# Shaping a minibinder for adenosylmethionine decarboxylase

The target is adenosylmethionine decarboxylase from Chloroflexota, an enzyme of polyamine synthesis. The sequence used may cover just one domain.

Target sequence: MARREVASKNCFQIVTKRKGVGPMHLIIDGYVRDPKKIQDKEFIYRFLDTYPSQIKMTKVSSPQVSQHVRASQSNHPGISGFVLLAESHISIHIFPERSYVNIDIFSCGDFDPEEAMKTIEREFGLIGARSYAINRPHADVE

The site is a face of beta strands rich in aromatic side chains, bordered by loops and charged residues. The binder has 69 residues and meets it mainly with two helices.

Starting binder: NGDGGFSPEERREFRRAKIRHLREMIRVISDLLESPNHELPEPVRKVLRSQKAFLAAMLAAAEAADAED

All structures and outcomes here are model predictions, so experiments might show something different. Each round makes one or more swaps in the running best binder, initially this starting design.

## Round 1

Q: With glutamine in place of Met25, does the binder become less sticky toward the target?

A: Yes, it is predicted to be far less sticky, so methionine stays. In the first helix, Met25 rests against target Phe82 and His89. The variant has no reliably modelled pose, but a polar amide probably suits those rings less well than a greasy thioether.

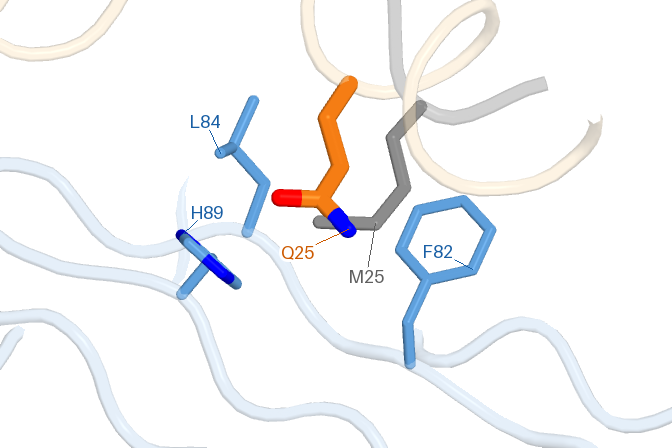
Glutamine (orange) in place of Met25 (gray), with target Phe82, Leu84 and His89 in blue. In every panel, a dashed line is a polar contact in that particular model; the text goes by what most predictions agree on, which may be fewer bonds.

## Round 2

Q: Does methionine in place of Leu55 undermine what the running best already does well?

A: No, it keeps pace in the prediction, and leucine stays. Either side chain reaches from the second helix to target His89, although binder Met25 loses that contact in the variant. The position seems to accept both hydrophobic shapes.

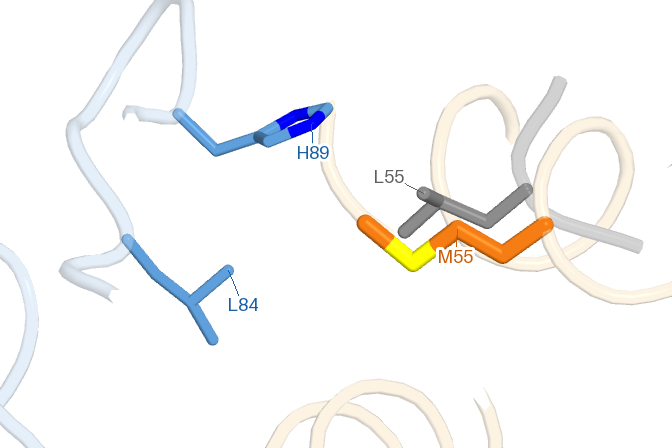
Methionine in place of Leu55, beside target Leu84 and His89.

## Round 3

Q: Does valine in place of Glu13 leave the target bound more firmly?

A: No, less firmly by prediction, and the swap is dropped. Glu13, in the first helix, forms a salt bridge with target Arg70. Valine's side chain offers neither charge nor hydrogen bonds, a plausible cost, though the variant's pose is uncertain.

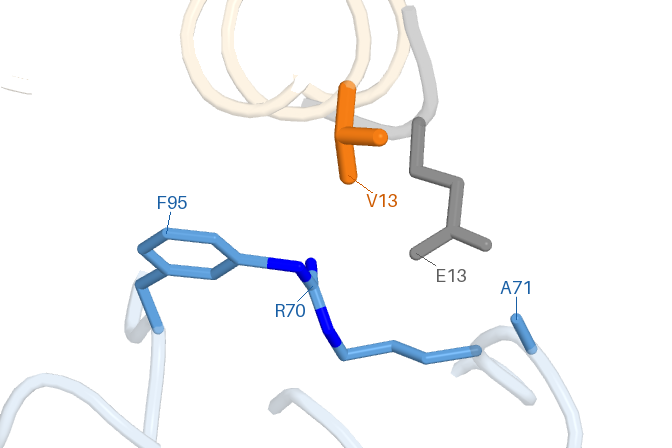
Valine in place of Glu13, with target Arg70, Ala71 and Phe95.

## Round 4

Q: With methionine in place of Glu24, isoleucine in place of Val47 and glutamine in place of Phe54, is the binder less sticky?

A: Yes, it is modelled as less sticky, and none is kept. Beforehand, Glu24 in the first helix touches target Phe82. In the second, Val47 meets target Glu87 and Cys108, while Phe54 lies against target Phe106 and Arg136. Losing that ring may hurt, but with simultaneous swaps and no dependable pose, the cause stays open.

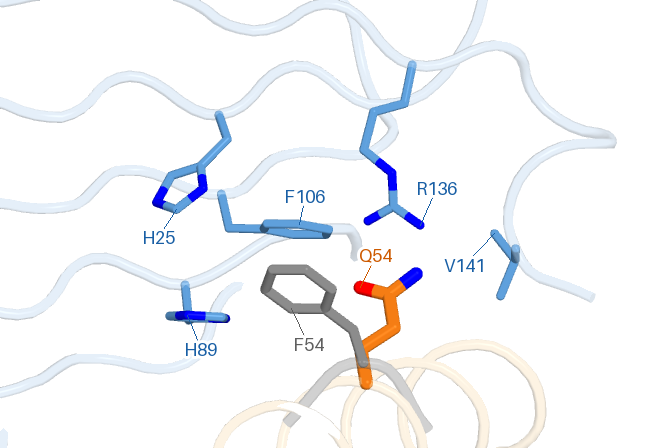
Glutamine in place of Phe54, among target His25, His89, Phe106 and Arg136.

## Round 5

Q: Does tryptophan in place of Phe6 undermine the running best?

A: No, it builds on the predicted binding and is carried forward. From the binder's opening loop, Phe6 leans on target Arg98. Tryptophan keeps that contact and adds target Phe95 and Tyr100, suggesting that its broader ring covers this aromatic patch better.

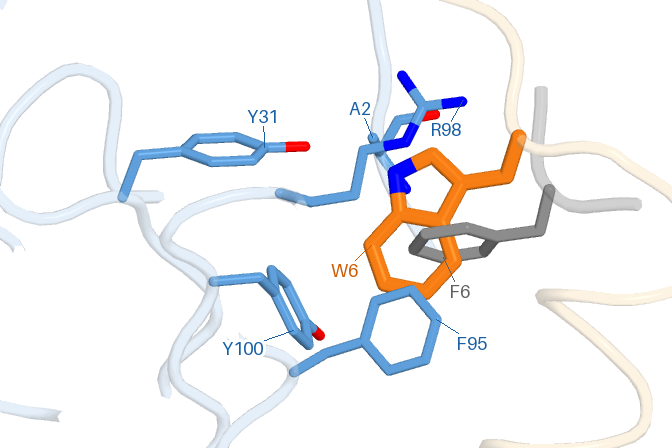
Tryptophan in place of Phe6, near target Tyr31, Phe95, Arg98 and Tyr100.

## Round 6

Q: Is the target held more firmly with serine in place of Pro41?

A: Yes, the computed hold is firmer, and serine joins the running best. Neither residue at this loop position makes lasting contact with the target. Elsewhere, binder Phe14 parts from target Phe95, and binder Ala17 from target His68. The contacts do not explain the gain.

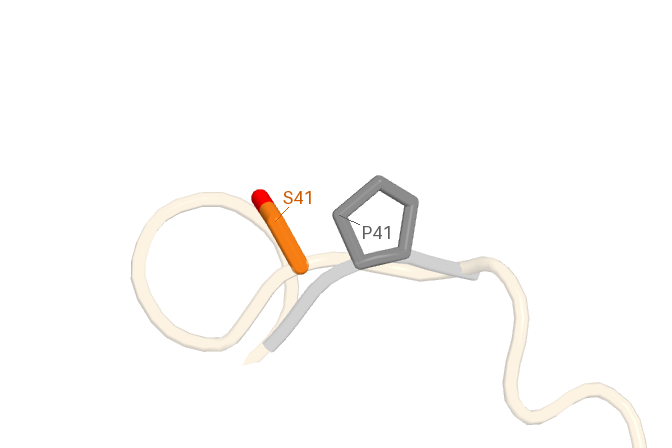
Serine in place of Pro41, with no target residue near enough to draw.

## Round 7

Q: Does tyrosine in place of Ser7 make the binder less sticky?

A: Yes, predicted stickiness falls, so serine stays. Both residues only graze target Arg98 from the opening loop, and binder Ala17 regains target His68. The added ring finds no real partner, but the reason for the loss is unclear.

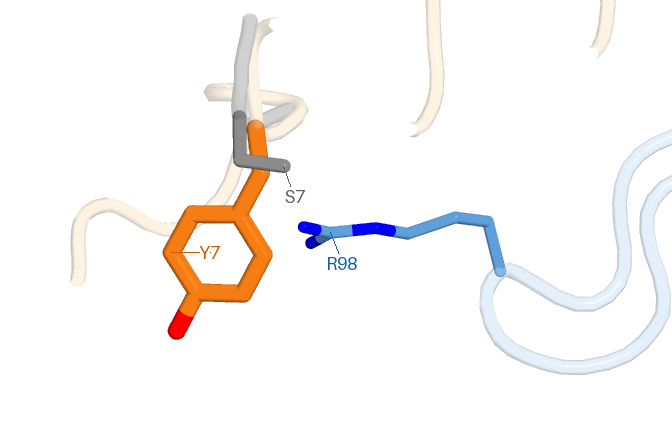
Tyrosine in place of Ser7, near target Arg98.

## Round 8

Q: Does leucine in place of Gly2 undercut what the running best does well?

A: No, it improves the modelled binding and is kept. Glycine, near the tip of the opening loop, has no stable partner, whereas leucine settles against target Tyr100. Binder Ala17 also returns to target His68. Covering more of the tyrosine with a hydrophobic side chain probably helps.

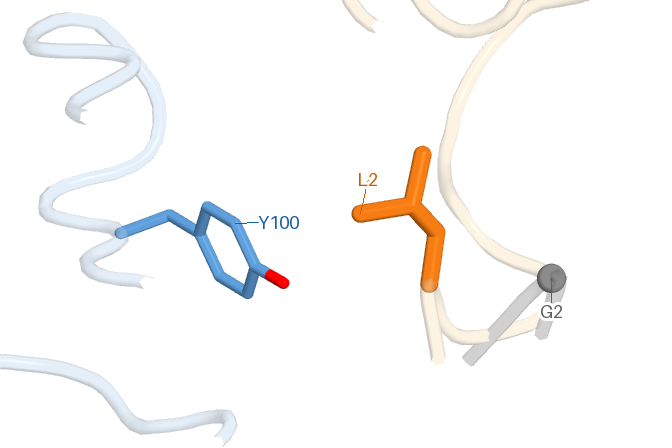
Leucine in place of Gly2 beside target Tyr100, with the old binder laid onto the new pose.

## Round 9

Q: Do glutamine in place of Asn1, aspartate in place of Glu13 and aspartate in place of Ser35 leave the target bound more firmly?

A: No, about as firmly in the model, and none is adopted. Binder position 1 still brushes target Asp29 and Tyr100, and loop position 35 remains without a steady partner. Asp13 keeps the salt bridge to target Arg70 but loses a hydrogen bond to the backbone of target Ala71. The interface chemistry appears little changed.

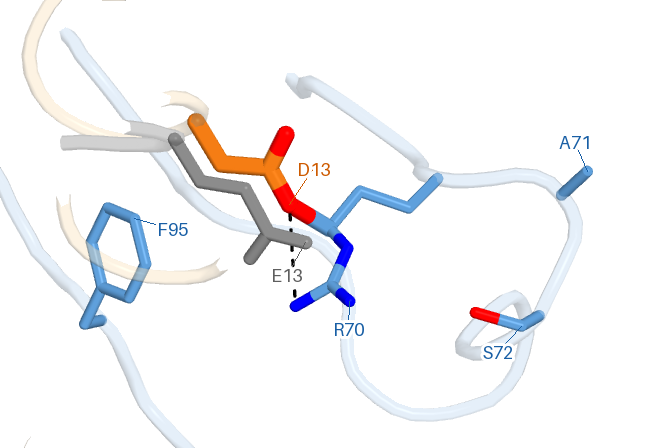
Aspartate in place of Glu13, with target Arg70, Ala71, Ser72 and Phe95.

## Round 10

Q: With arginine in place of Ala17, does the binder lose stickiness?

A: Yes, the predicted loss is large, and alanine stays. Ala17, in the first helix, sits against target His68. Arginine keeps that contact, reaches target Phe95 and hydrogen bonds to the backbone of target Ile94, but binder His21 loses its hydrogen bond to target Ser91. A bulky, charged residue may disturb the helix's seating despite its extra contacts.

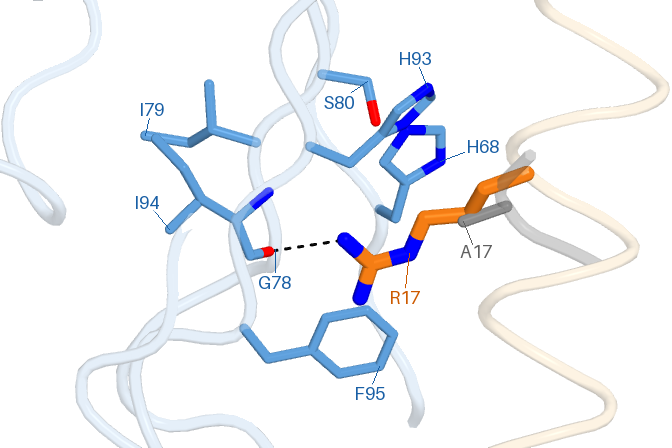
Arginine in place of Ala17, among target His68, His93, Ile94 and Phe95.

## Round 11

Q: Does aspartate in place of Glu13, on its own, undermine the running best?

A: No, it is expected to keep pace, and glutamate remains. Aspartate touches target Arg70 without the salt bridge, keeps the backbone hydrogen bond to target Ala71 and adds bonds to target Ser72. Binder Gln51 also slips off target Phe106. The new polar contacts may offset these losses.

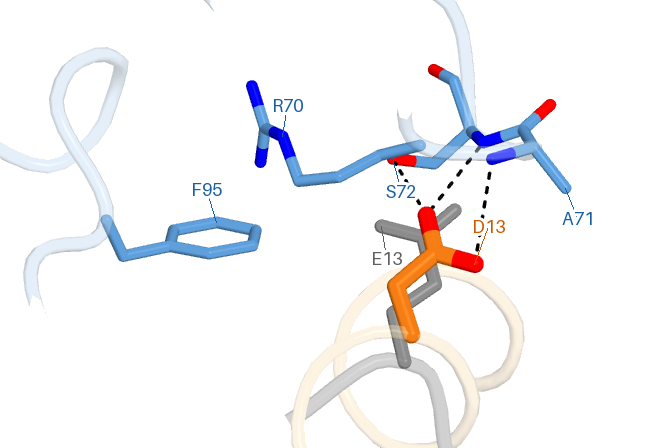
Aspartate in place of Glu13, beside target Arg70, Ala71 and Ser72.

## Round 12

Q: Is the target bound more firmly with glycine in place of Glu24, serine in place of Val47 and isoleucine in place of Ser50?

A: Yes, more firmly by prediction, and all three are carried forward. Gly24 largely gives up the contact with target Phe82. In the second helix, Ser47 trades valine's packing against target Glu87 for hydrogen bonds to the backbone of target Ala86 and Glu87. Where Ser50 only skims target His138, Ile50 nestles against target Phe106 and Cys108. Binder Phe54 gains target His89, while binder Glu10 comes close to the like charge of target Glu97.

A hydroxyl beside backbone groups and a hydrocarbon beside a nonpolar patch both make chemical sense, but no single swap can claim the gain.

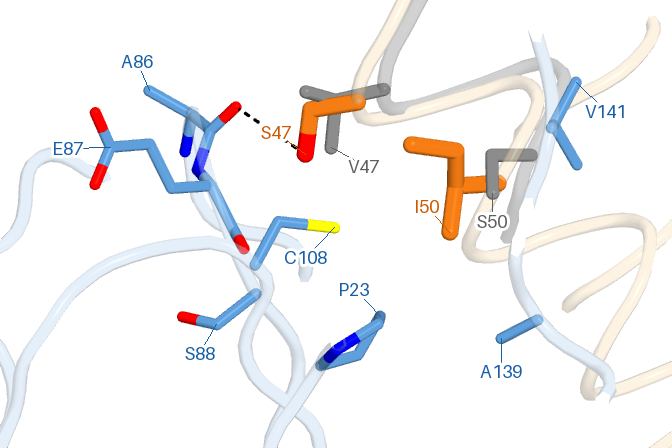
Serine in place of Val47 and isoleucine in place of Ser50, near target Ala86, Glu87, Ser88 and Cys108.

## Round 13

Q: In this running best, does aspartate in place of Glu13 make the binder less sticky?

A: No, it is computed to be about equally sticky, so glutamate stays. The shorter side chain still touches target Arg70 and bonds to the backbone of target Ala71, but loses the salt bridge and the backbone bond to target Ser72. The bridge itself therefore seems dispensable while other polar contact remains.

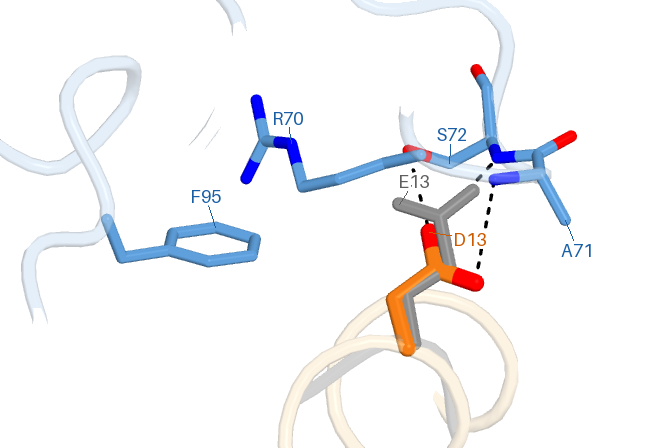
Aspartate in place of Glu13, shown with target Arg70, Ala71, Ser72 and Phe95.

## Round 14

Q: Does glutamine in place of Asn1, alone, undermine the running best?

A: No, predicted binding stays about level, and the swap is set aside. Asn1 lightly brushes target Asp29, Tyr31, Tyr100 and Arg130, while Gln1 hydrogen bonds through its backbone to target Asp29. A bond at a presumably mobile chain end may be worth little.

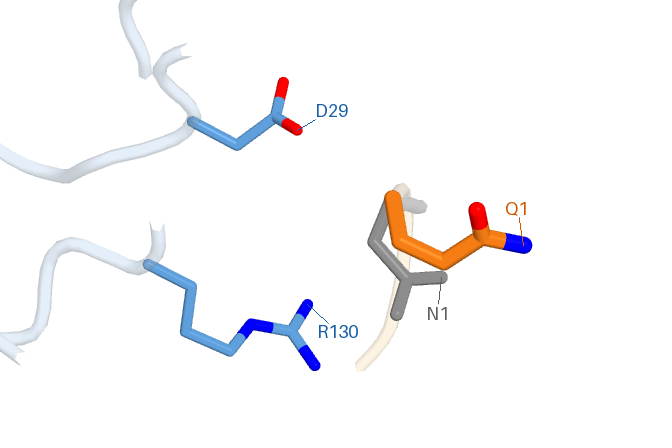
Glutamine in place of Asn1, near target Asp29 and Arg130.

## Round 15

Q: Does leucine in place of Phe14 give a firmer hold on the target?

A: No, the modelled hold is about as firm, and phenylalanine stays. From the first helix, Phe14 touches target His93 and Tyr100, while leucine keeps only the tyrosine. Binder Trp6 gains a hydrogen bond to target Tyr31 as binder Lys18 loses one to target Asn102. These changes may roughly cancel.

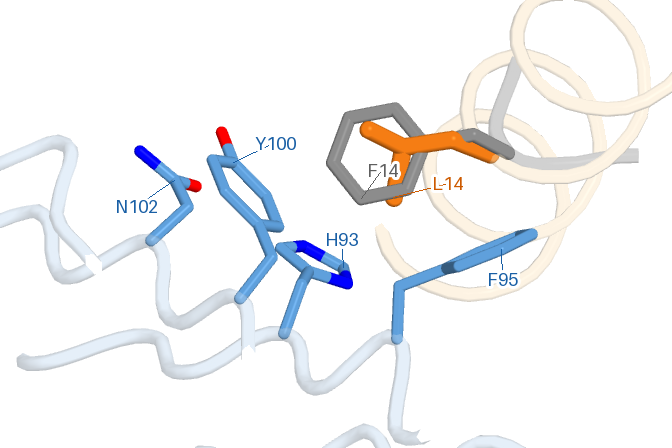
Leucine in place of Phe14, among target His93, Phe95, Tyr100 and Asn102.

## Round 16

Q: With histidine in place of Gln51, does the binder become less sticky?

A: Yes, it is predicted to be less sticky, so glutamine stays. From the second helix, Gln51 touches target Ser88 and Phe106 and hydrogen bonds to both the backbone and side chain of target His89. Histidine adds contact with target Glu87 but loses the backbone bond.

The first helix gains some packing and loses some, and binder Lys18 loses its bond to target Asn102. The flexible amide probably fits here better than a rigid ring.

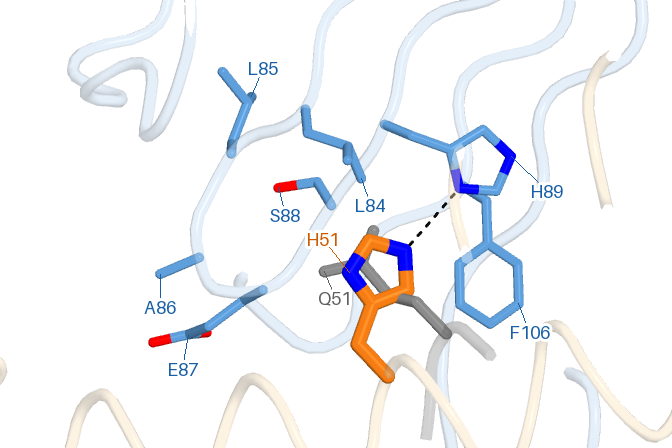
Histidine in place of Gln51, with target Glu87, Ser88, His89 and Phe106.

## The resulting design

The overall best comes from round 12 and is predicted to bind far better than the start. It carries Leu2, Trp6, Gly24, Ser41, Ser47 and Ile50.

Final binder: NLDGGWSPEERREFRRAKIRHLRGMIRVISDLLESPNHELSEPVRKSLRIQKAFLAAMLAAAEAADAED

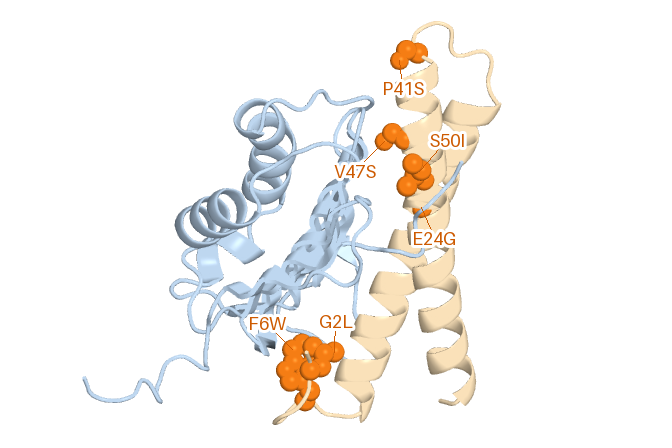
The whole final complex, with the target pale blue, the binder pale orange and side chains that differ from the start as orange spheres.

## What this target wants

In the binder's opening loop, the predictions favor large hydrophobic residues that reach the target's aromatic patch: Leu2 on target Tyr100, and Trp6 across target Phe95, Arg98 and Tyr100.

Along the first helix, they favor either acidic residue at 13, phenylalanine or leucine at 14, small alanine at 17 and nonpolar methionine at 25. Binder His21, Val28 and Ile29 also cover the region around target Phe82 and Leu84, though they go untested.

In the second helix, they favor the Gln51 amide for bonding to target His89, with leucine or methionine at 55. Ser47 and Ile50, along with Gly24, have support only as a group, and Phe54 is never tested alone. Serine is preferred to proline at loop position 41, for unclear reasons.

The predictions disfavor glutamine at 25 and arginine at 17 most strongly, followed by valine at 13, tyrosine at 7 and histidine at 51. Extra contacts do not guarantee better predicted binding, particularly when existing hydrogen bonds are lost along the way.